Interviewer: The target is an ArsR family transcriptional regulator from Mesorhizobium: MNLSQLSSDLDKAFASLADPTRRAILERLTHEGEVAVGELAERFPTSLTAVIKHIDVLCDAGLVRRTRRGRNVCCSLVPAPMAEAKAWLERNLAFWNSSFDRLGEIVDGDKE

The starting binder is a nanobody, numbered sequentially along its chain: QVQLVESGGGVVQPGRSLRLSCAASGSTDDIEVMGWYRQAPGKQRELVASINVGYGRPNYADSVKGRFTISRDNSKNTMYLQMNSLKPEDTAVYYCYAIVFEDDDDGYVESVKYWGQGTQVTVSS

The two are predicted to dock like this:
């Protein structure tokens, strides 16, 4: 993967999360595992077209996949989500962790 | 595979009506949504109306509510857009579209959008 491709994948991952409907879709899949696309659409005040477009964004970002179950098409979470976005966040969290004494002084240095 | 063929476009005066038709052929059993987009010159393509194939309740853009009616004839596999009280701002190329869930090689399902070639609607004096 070249640097241009890695940046594009990272952009897709973060862009997919920058919408409350898409976050709500992900939360529902986390709790229920697998949900029919038509059932998802009933949970939101938007059209089936709009829900399918949200799911497309999530699939393109690698977070969701669709499988056929009889007459229904169902969505579920991809088991190994957003490795590049996760790694980026963890590098920045590691920076903050290495600054633990400074952060600790802000929280613990204040006398009650 | 799905093929969509529009008809019914034309040039009309403001306040008049047109009825667009979209005939679907091919693997039509897997169509989940049908509808209409339009694109005016220099503008982005925008949703006009859509209908869920299994449940026929329509959805409309605010700019066309009360003037346009979408309907579907399952026996003919044809969708219609009745456009009443046409205004100059309705001038655009109107595209029929369908969303189909298709199996991919990995055993998962892709959402595929099919488009017609478009039909011009022009509303002018």
């Amino acid at each position: 993967m070249n640097l241009s491709q890695l940046s594009s994948d990272l952009d897709k991952a973060f862009a997919s999360l920058a919408d409350p409907t898409r976050r709500a879709i992900l939360e529902r899949l986390t709790h229920e595992g697998e949900v029919a696309v038509g059932e998802l659409a009933e949970r939101f005040p938007t059209s089936l077209t709009a829900v399918i477009k949200h799911i497309d964004v999530l699939c393109d970002a690698g977070l969701v996949r669709r499988t056929r179950r009889g007459r229904n098409v169902c969505c579920s979470l991809v088991p190994a989500p957003m490795a590049e976005a996760k790694a980026w966040l963890e590098r920045n969290l590691a920076f903050w962790n290495s600054s633990f004494d400074r952060l600790g002084e802000i929280v613990d240095g204040d006398k009650e | 595979q799905v093929q969509l063929v529009e008809s019914g476009g034309g040039v009309v005066q403001p306040g008049r009506s047109l009825r667009l038709s979209c005939a679907a052929s091919g693997s039509t059993d897997d169509i989940e949504v049908m509808g209409w987009y339009r694109q005016a010159p220099g503008k982005q393509r925008e949703l006009v109306a859509s209908i869920n194939v299994g449940y026929g309740r329509p959805n409309y853009a605010d700019s066309v509510k009360g003037r346009f009616t979408i309907s579907r004839d399952n026996s003919k596999n044809t969708m219609y857009l009745q456009m009443n009280s046409l205004k100059p701002e309705d001038t655009a190329v109107y595209y029929c579209y369908a969303i189909v869930f298709e199996d991919d090689d990995d055993g998962y399902v892709e959402s595929v959008k099919y488009w017609g070639q478009g039909t011009q609607v022009t509303v002018s004096s």

Where do they meet?

Designer: On the target's helical residues, including V37, L48, T49, I52 and D56, and on strand residues R65 to R68 and V73. The binder's CDR1 and CDR2 lie against L48, while CDR3 spans helix and strand, pairing its V109 backbone with target R66. All structures and outcomes here are computed, not measured.

Interviewer: True or false: the candidate N59→S + F101→W costs the binder some binding.

Designer: False, predicted binding improves, making this the incumbent, the design to beat. In CDR2, S59 still rests on target S47. In CDR3, W101 keeps phenylalanine's contacts with target V37, I52, R66 and V73, and its backbone hydrogen bond to R68. Binder E32 also reaches target L48. Neither mutation can be credited alone.

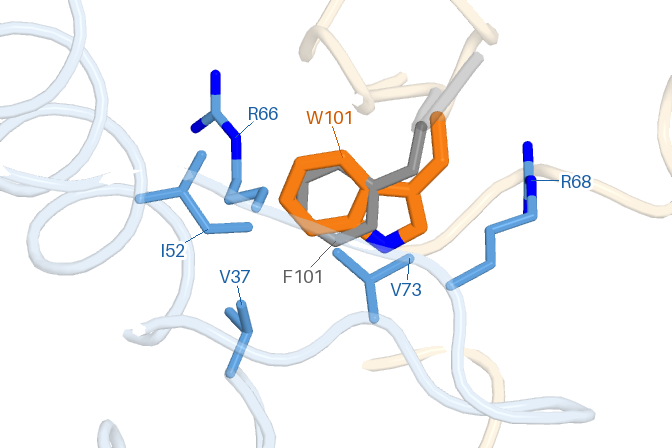
Binder F101→W beside target V37, I52, R66, R68 and V73, with the old side chain gray, the new one orange and the target blue. The close-ups each come from a single predicted structure, whose polar contacts are dashed; the text follows the consensus of the predictions, so the two can differ.

Interviewer: Is S59→N + I99→D + W101→F + D103→Y bad news?

Designer: Yes, predicted binding suffers badly, and no reliable pose emerges. Two mutations merely restore starting residues, so suspicion falls on the others, both in CDR3. D99 puts charge where isoleucine lay against target T49 and I52, and Y103 cannot keep aspartate's salt bridge to target R68.

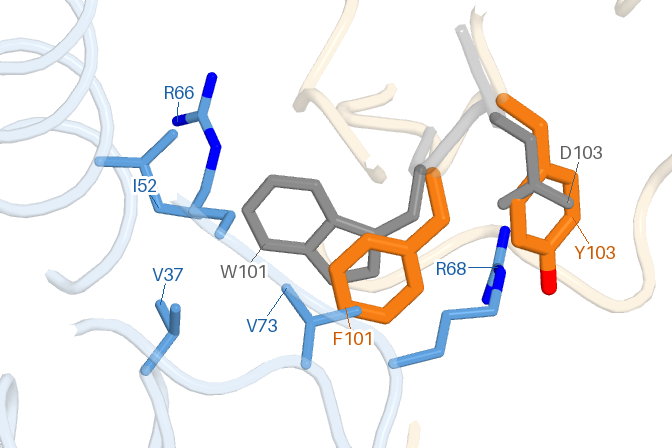
W101→F and D103→Y laid onto the earlier pose, with target V37, I52, R66, R68 and V73.

Interviewer: Does E32→Q + S111→A bind more tightly or more loosely than the incumbent?

Designer: More loosely, by prediction. In CDR1, Q32 only grazes target L48, where glutamate packed. In CDR3, alanine lacks the hydroxyl that bonded to target D56. Binder S59 and W101 lose contacts too, so the blame is hard to divide.

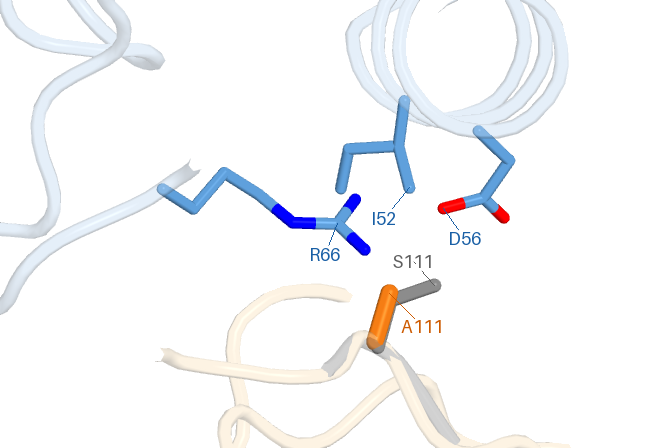
S111→A with target I52, D56 and R66.

Interviewer: True or false: D30→E + S59→G + D103→E + E110→G weakens binding.

Designer: True, the predicted loss is large, with no dependable pose. Binder D30, in CDR1, and D103 both form salt bridges with target R68. Glutamate keeps their charge but may reach too far. Alternatively, the glycines may loosen the loops near target S47 and R66.

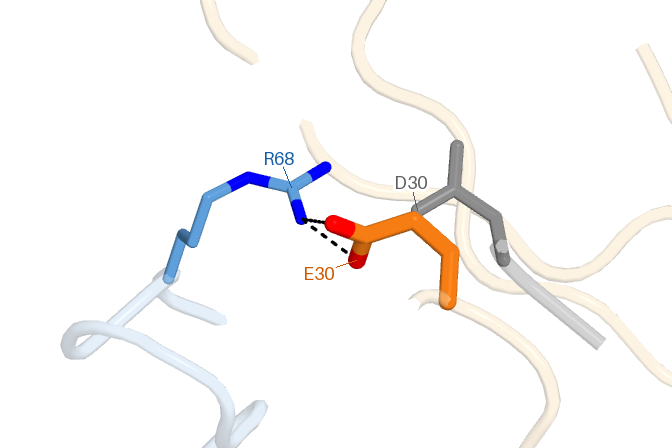
D30→E with target R68.

Interviewer: Does D103→W spell trouble?

Designer: Yes, modelled binding falls sharply. Tryptophan still touches target R68 but forms no salt bridge. Binder W101 and V109 also lose their contacts with that arginine, and E32 leaves target L48. I infer that this bulky, uncharged replacement disturbs more than one ion pair.

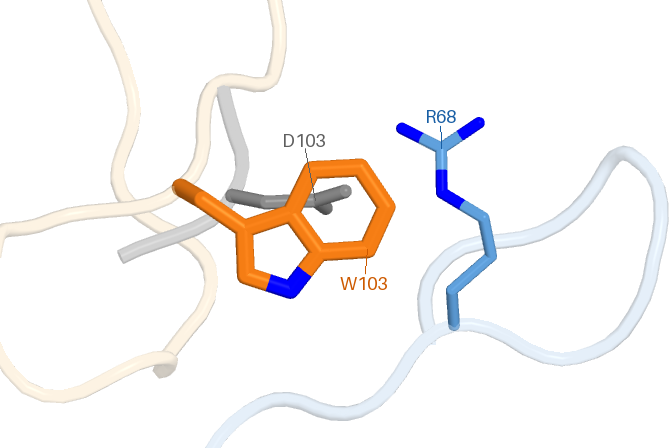
D103→W with target R68.

Interviewer: Tighter or looser with D103→K + Y108→L?

Designer: Far looser in the prediction, which finds no convincing pose. Lysine would bring positive charge up to target R68, while leucine removes the CDR3 ring lying on target R65 and T67. Either could be responsible.

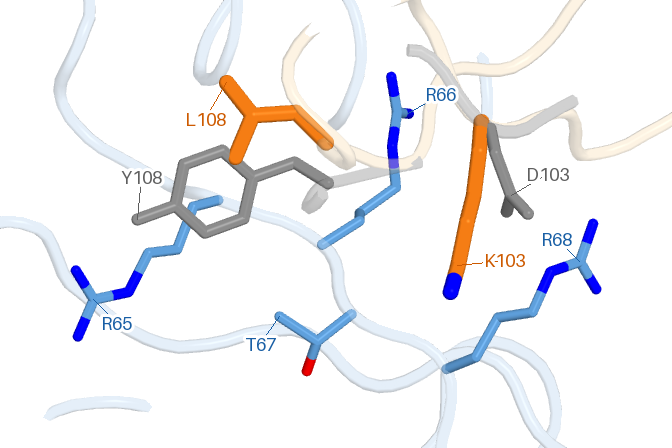
Y108→L and D103→K laid onto the earlier pose, with target R65 to R68.

Interviewer: True or false: D30→N + E32→D + Y108→H + E110→D gives up binding.

Designer: True, a great deal of predicted binding. N30 trades the salt bridge to target R68 for a hydrogen bond, D32 leaves target L48, and H108 loses the tyrosine's hold on target R65 and T67. D110, like glutamate, only brushes target R66. Binder V109 loses its backbone pairing with R66, suggesting that CDR3 slips along the strand.

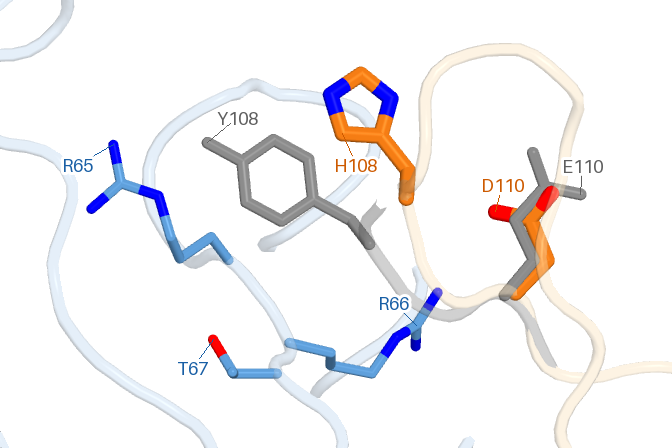
Y108→H and E110→D with target R65, R66 and T67.

Interviewer: Is R57→K + S59→D a problem?

Designer: No, predicted binding is about level, and the incumbent stays. In CDR2, R57 only skims target A41 and T46, so lysine has little to lose. D59 still sits on target S47, a contact that seems to accept several small polar residues.

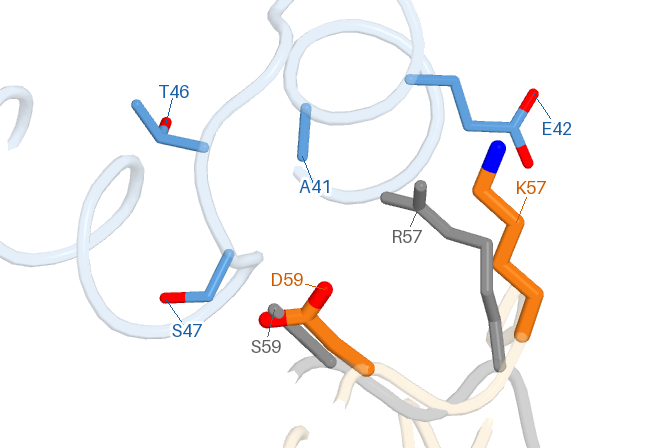
S59→D and R57→K with target A41, E42, T46 and S47.

Interviewer: Which way does Y97→F move binding?

Designer: Neither way; it is expected to bind about as well, and is not kept. This CDR3 ring still lies on target T49, though its hydrogen bond disappears, as does binder I99's contact with that threonine. The hydroxyl appears dispensable here.

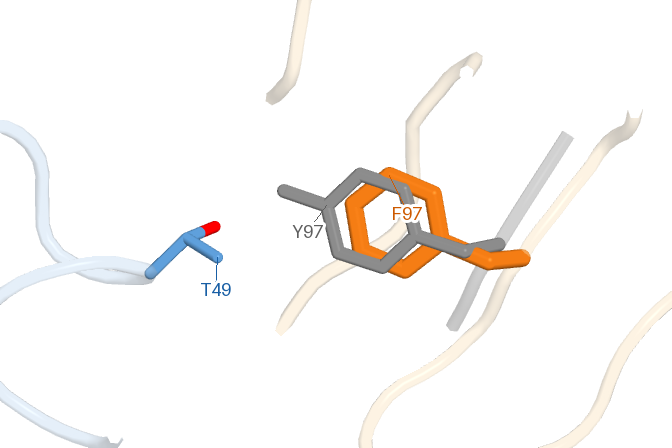
Y97→F with target T49.

Interviewer: True or false: E32→M loses binding.

Designer: True, predicted binding drops. Methionine might seem a natural partner for target L48, and it packs there just as glutamate does. The contacts don't explain the loss.

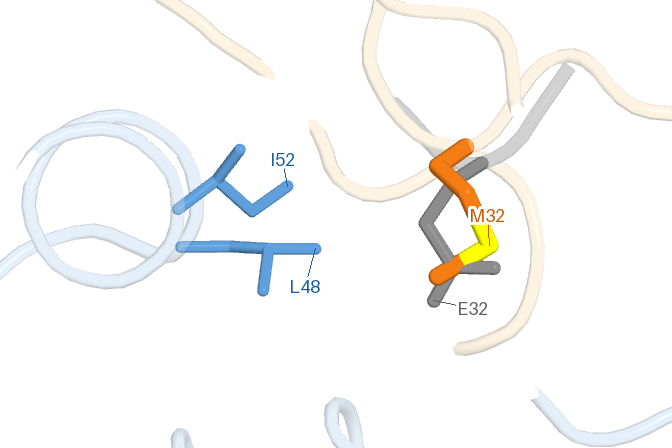
E32→M with target L48 and I52.

Interviewer: Is E32→F + R57→H + W101→V + E110→W bad for binding?

Designer: Yes, very bad by prediction, with no trustworthy pose. Valine is probably too short to span target V37, I52 and V73 as tryptophan does. But large rings also arrive near target L48 and R66, and binder 57 changes too, so the cause remains open.

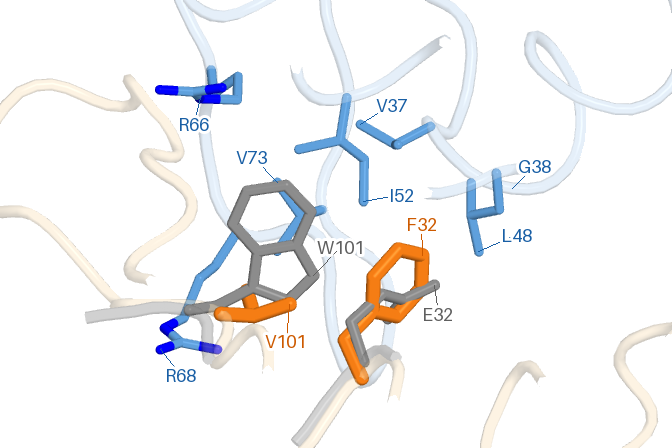
W101→V and E32→F laid onto the earlier pose, with target residues including V37, L48, I52, R66 and V73.

Interviewer: Does the binder hold more or less tightly with N52→L?

Designer: Less tightly, as modelled. This CDR2 leucine keeps asparagine's contact with target L48 and adds G38, while binder R57 reaches target E42. However, binder E32 and V33 come off L48, and I99 off target T49. The larger side chain may gain contact at its neighbors' expense.

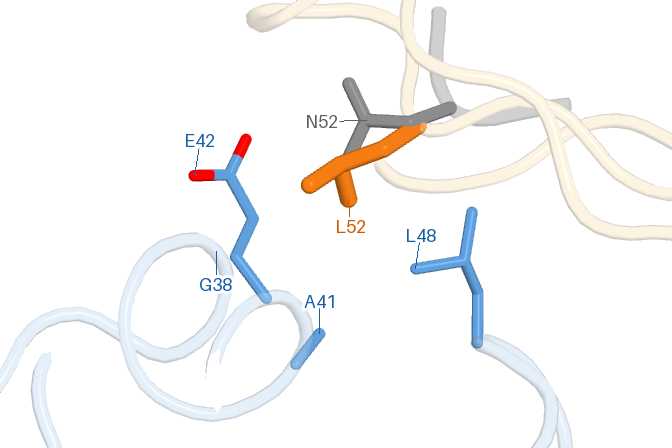
N52→L with target G38, A41, E42 and L48.

Interviewer: True or false: G56→D + I99→L + W101→F + D106→G sacrifices binding.

Designer: True, computed binding declines. Binder positions 56 and 106 make no lasting contact before or after. L99 keeps target I52 but loses T49, and F101 loses I52. Phenylalanine reaches I52 in the starting design, so the thinner packing may reflect the combination.

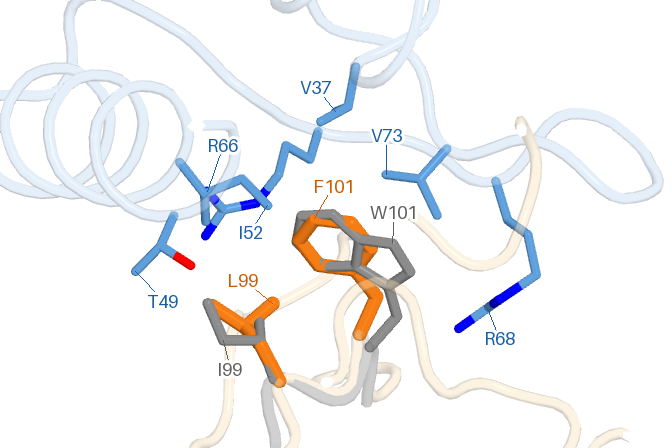
W101→F and I99→L with target V37, T49, I52, R66, R68 and V73.

Interviewer: Is W101→Y unwelcome?

Designer: Yes, predicted binding suffers. Tyrosine keeps target R66, V73 and the backbone bond to R68, but loses V37 and I52. Its hydroxyl may suit that greasy patch poorly. Binder E32 and I99 shed contacts too, and a new hydrogen bond from binder S50 to target T49 does not make up the difference.

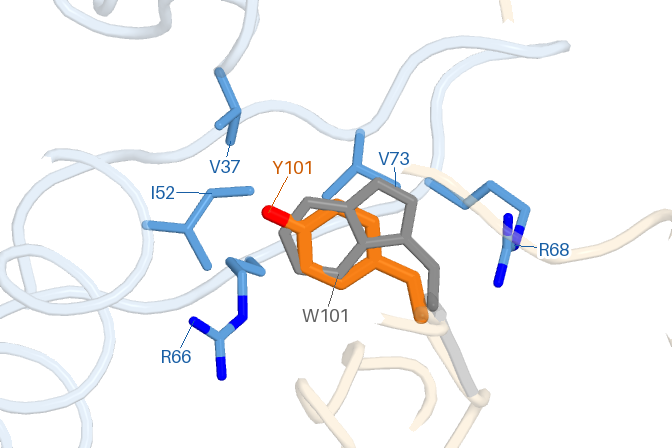
W101→Y with target V37, I52, R66, R68 and V73.

Interviewer: Stronger or weaker with D30→Q + S50→Y + Y97→H + V109→N?

Designer: Much weaker in the prediction, and no pose is credible. Q30 removes a charge facing target R68. Y50 and H97 change the shapes beside target T49, and N109 replaces a valine nestled against the target's strand. Crowding by Y50 is plausible, but nothing isolates it.

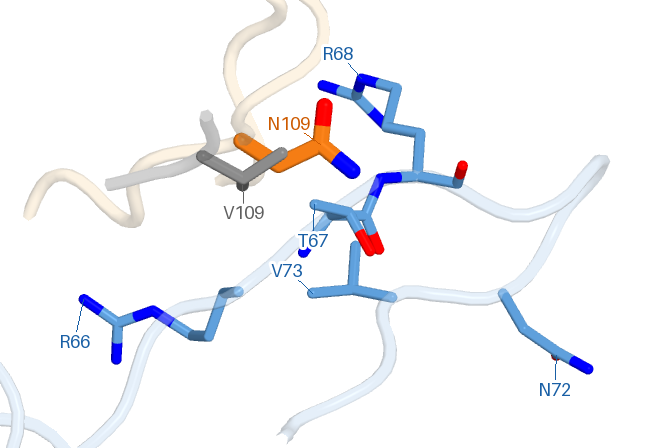
V109→N laid onto the earlier pose, with target R66, T67, R68, N72 and V73.

Interviewer: True or false: S50→D costs binding.

Designer: False, predicted binding rises, and this becomes the incumbent. The CDR2 serine hardly reaches target S47 and T49, whereas aspartate hydrogen-bonds to both the side chain and backbone of T49. That residue lies near the start of a helix, where free backbone NH groups welcome a carboxylate, which probably explains the gain. It comes despite binder E32 leaving target L48.

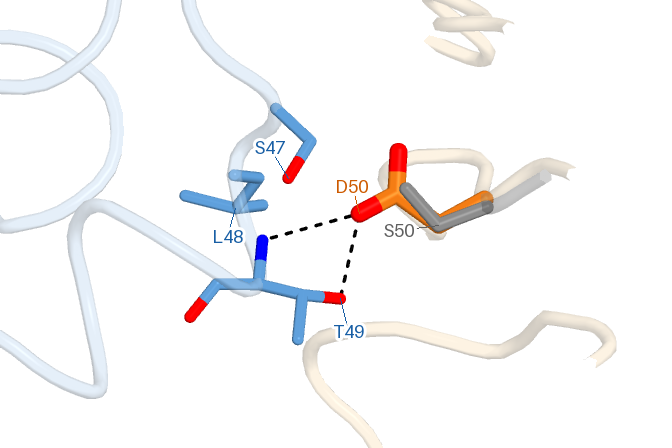
S50→D with target S47, L48 and T49.

Interviewer: Is Y55→N + W101→F + V109→Q + K113→S bad news?

Designer: No, good news: modelled binding improves, and all four carry forward. In CDR2, N55 hydrogen-bonds to target E42, which tyrosine scarcely touched. Q109 keeps the backbone pairing with target R66 and adds packing and a hydrogen bond to R68. F101 retains tryptophan's contacts, and S113 gives up only a faint touch on target K53.

Binder D103 loses its salt bridge, so that pair is not indispensable here. Binder I99 also leaves target T49, and Y108 shifts from target T67 to R66. The new hydrogen bonds may drive the gain, but neither is isolated.

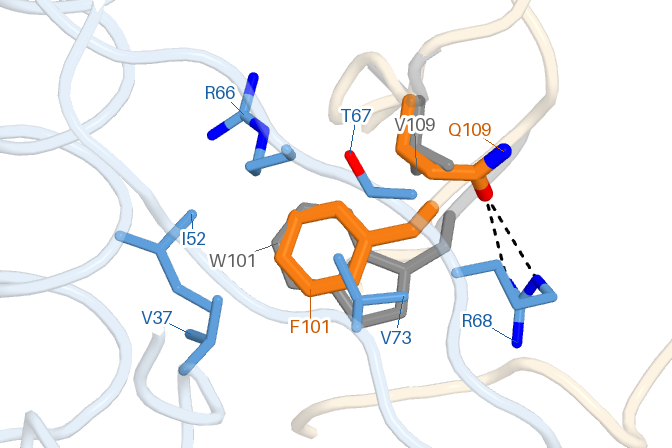
V109→Q and W101→F with target V37, I52, R66, T67, R68 and V73.

Interviewer: Tighter or looser with R57→K alone?

Designer: Neither, predicted binding is about the same, so arginine stays. It now rests on target E42, which lysine only grazes, suggesting that this contact adds little.

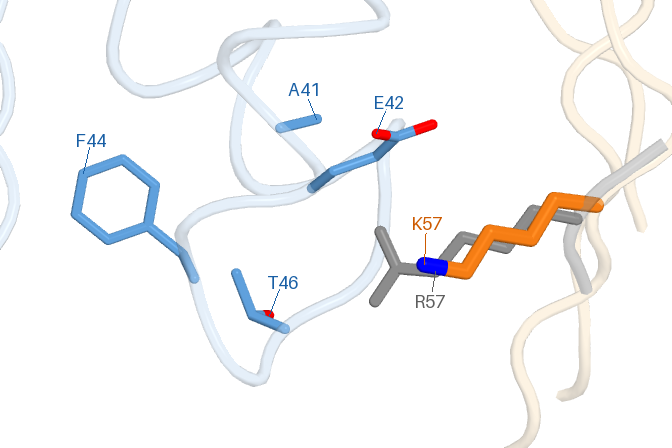
R57→K with target A41, E42, F44 and T46.

Interviewer: Which design comes out best overall?

Designer: The one carrying S50→D + Y55→N + N59→S + V109→Q + K113→S, with position 101 back to phenylalanine. Its modelled interface is confident, and its predicted binding is far better than the start's: QVQLVESGGGVVQPGRSLRLSCAASGSTDDIEVMGWYRQAPGKQRELVADINVGNGRPSYADSVKGRFTISRDNSKNTMYLQMNSLKPEDTAVYYCYAIVFEDDDDGYQESVSYWGQGTQVTVSS

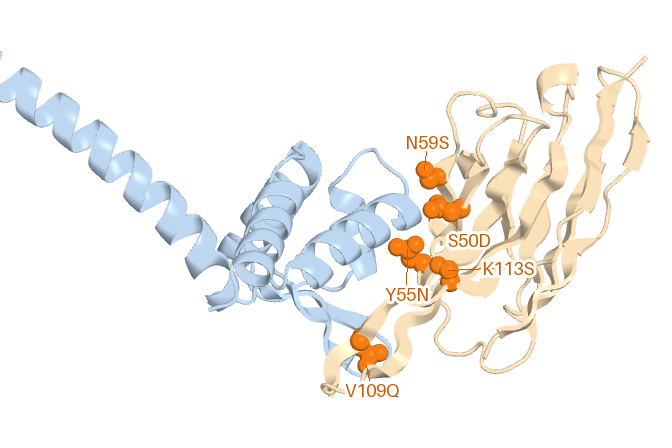
The whole final complex, with the target pale blue, the binder pale orange and side chains that differ from the start as orange spheres.

Interviewer: What does this target want from a binder?

Designer: The predictions favor phenylalanine or tryptophan at binder 101, covering target V37, I52 and V73, with isoleucine at 99 alongside. They favor aspartate at binder 50 for the helix start at target L48 and T49, with V33 and N52 against L48 and tyrosine or phenylalanine at 97 against T49.

Along the target's strand, the favored design pairs the backbone of binder Q109 with R66, lays Y108 on R65, and offers D30 and the Q109 side chain to R68. Binder N55, S111 and framework Y37 hydrogen-bond to target E42, D56 and K53, respectively. Binder 57 and 59 appear more forgiving.

As single mutations, the predictions disfavor tryptophan at binder 103, tyrosine at 101, leucine at 52 and methionine at 32. Combinations that remove acidic side chains near target R68 or replace binder Y108 also fare badly. Above all, they caution against adding hydrophobic bulk where it displaces neighboring contacts.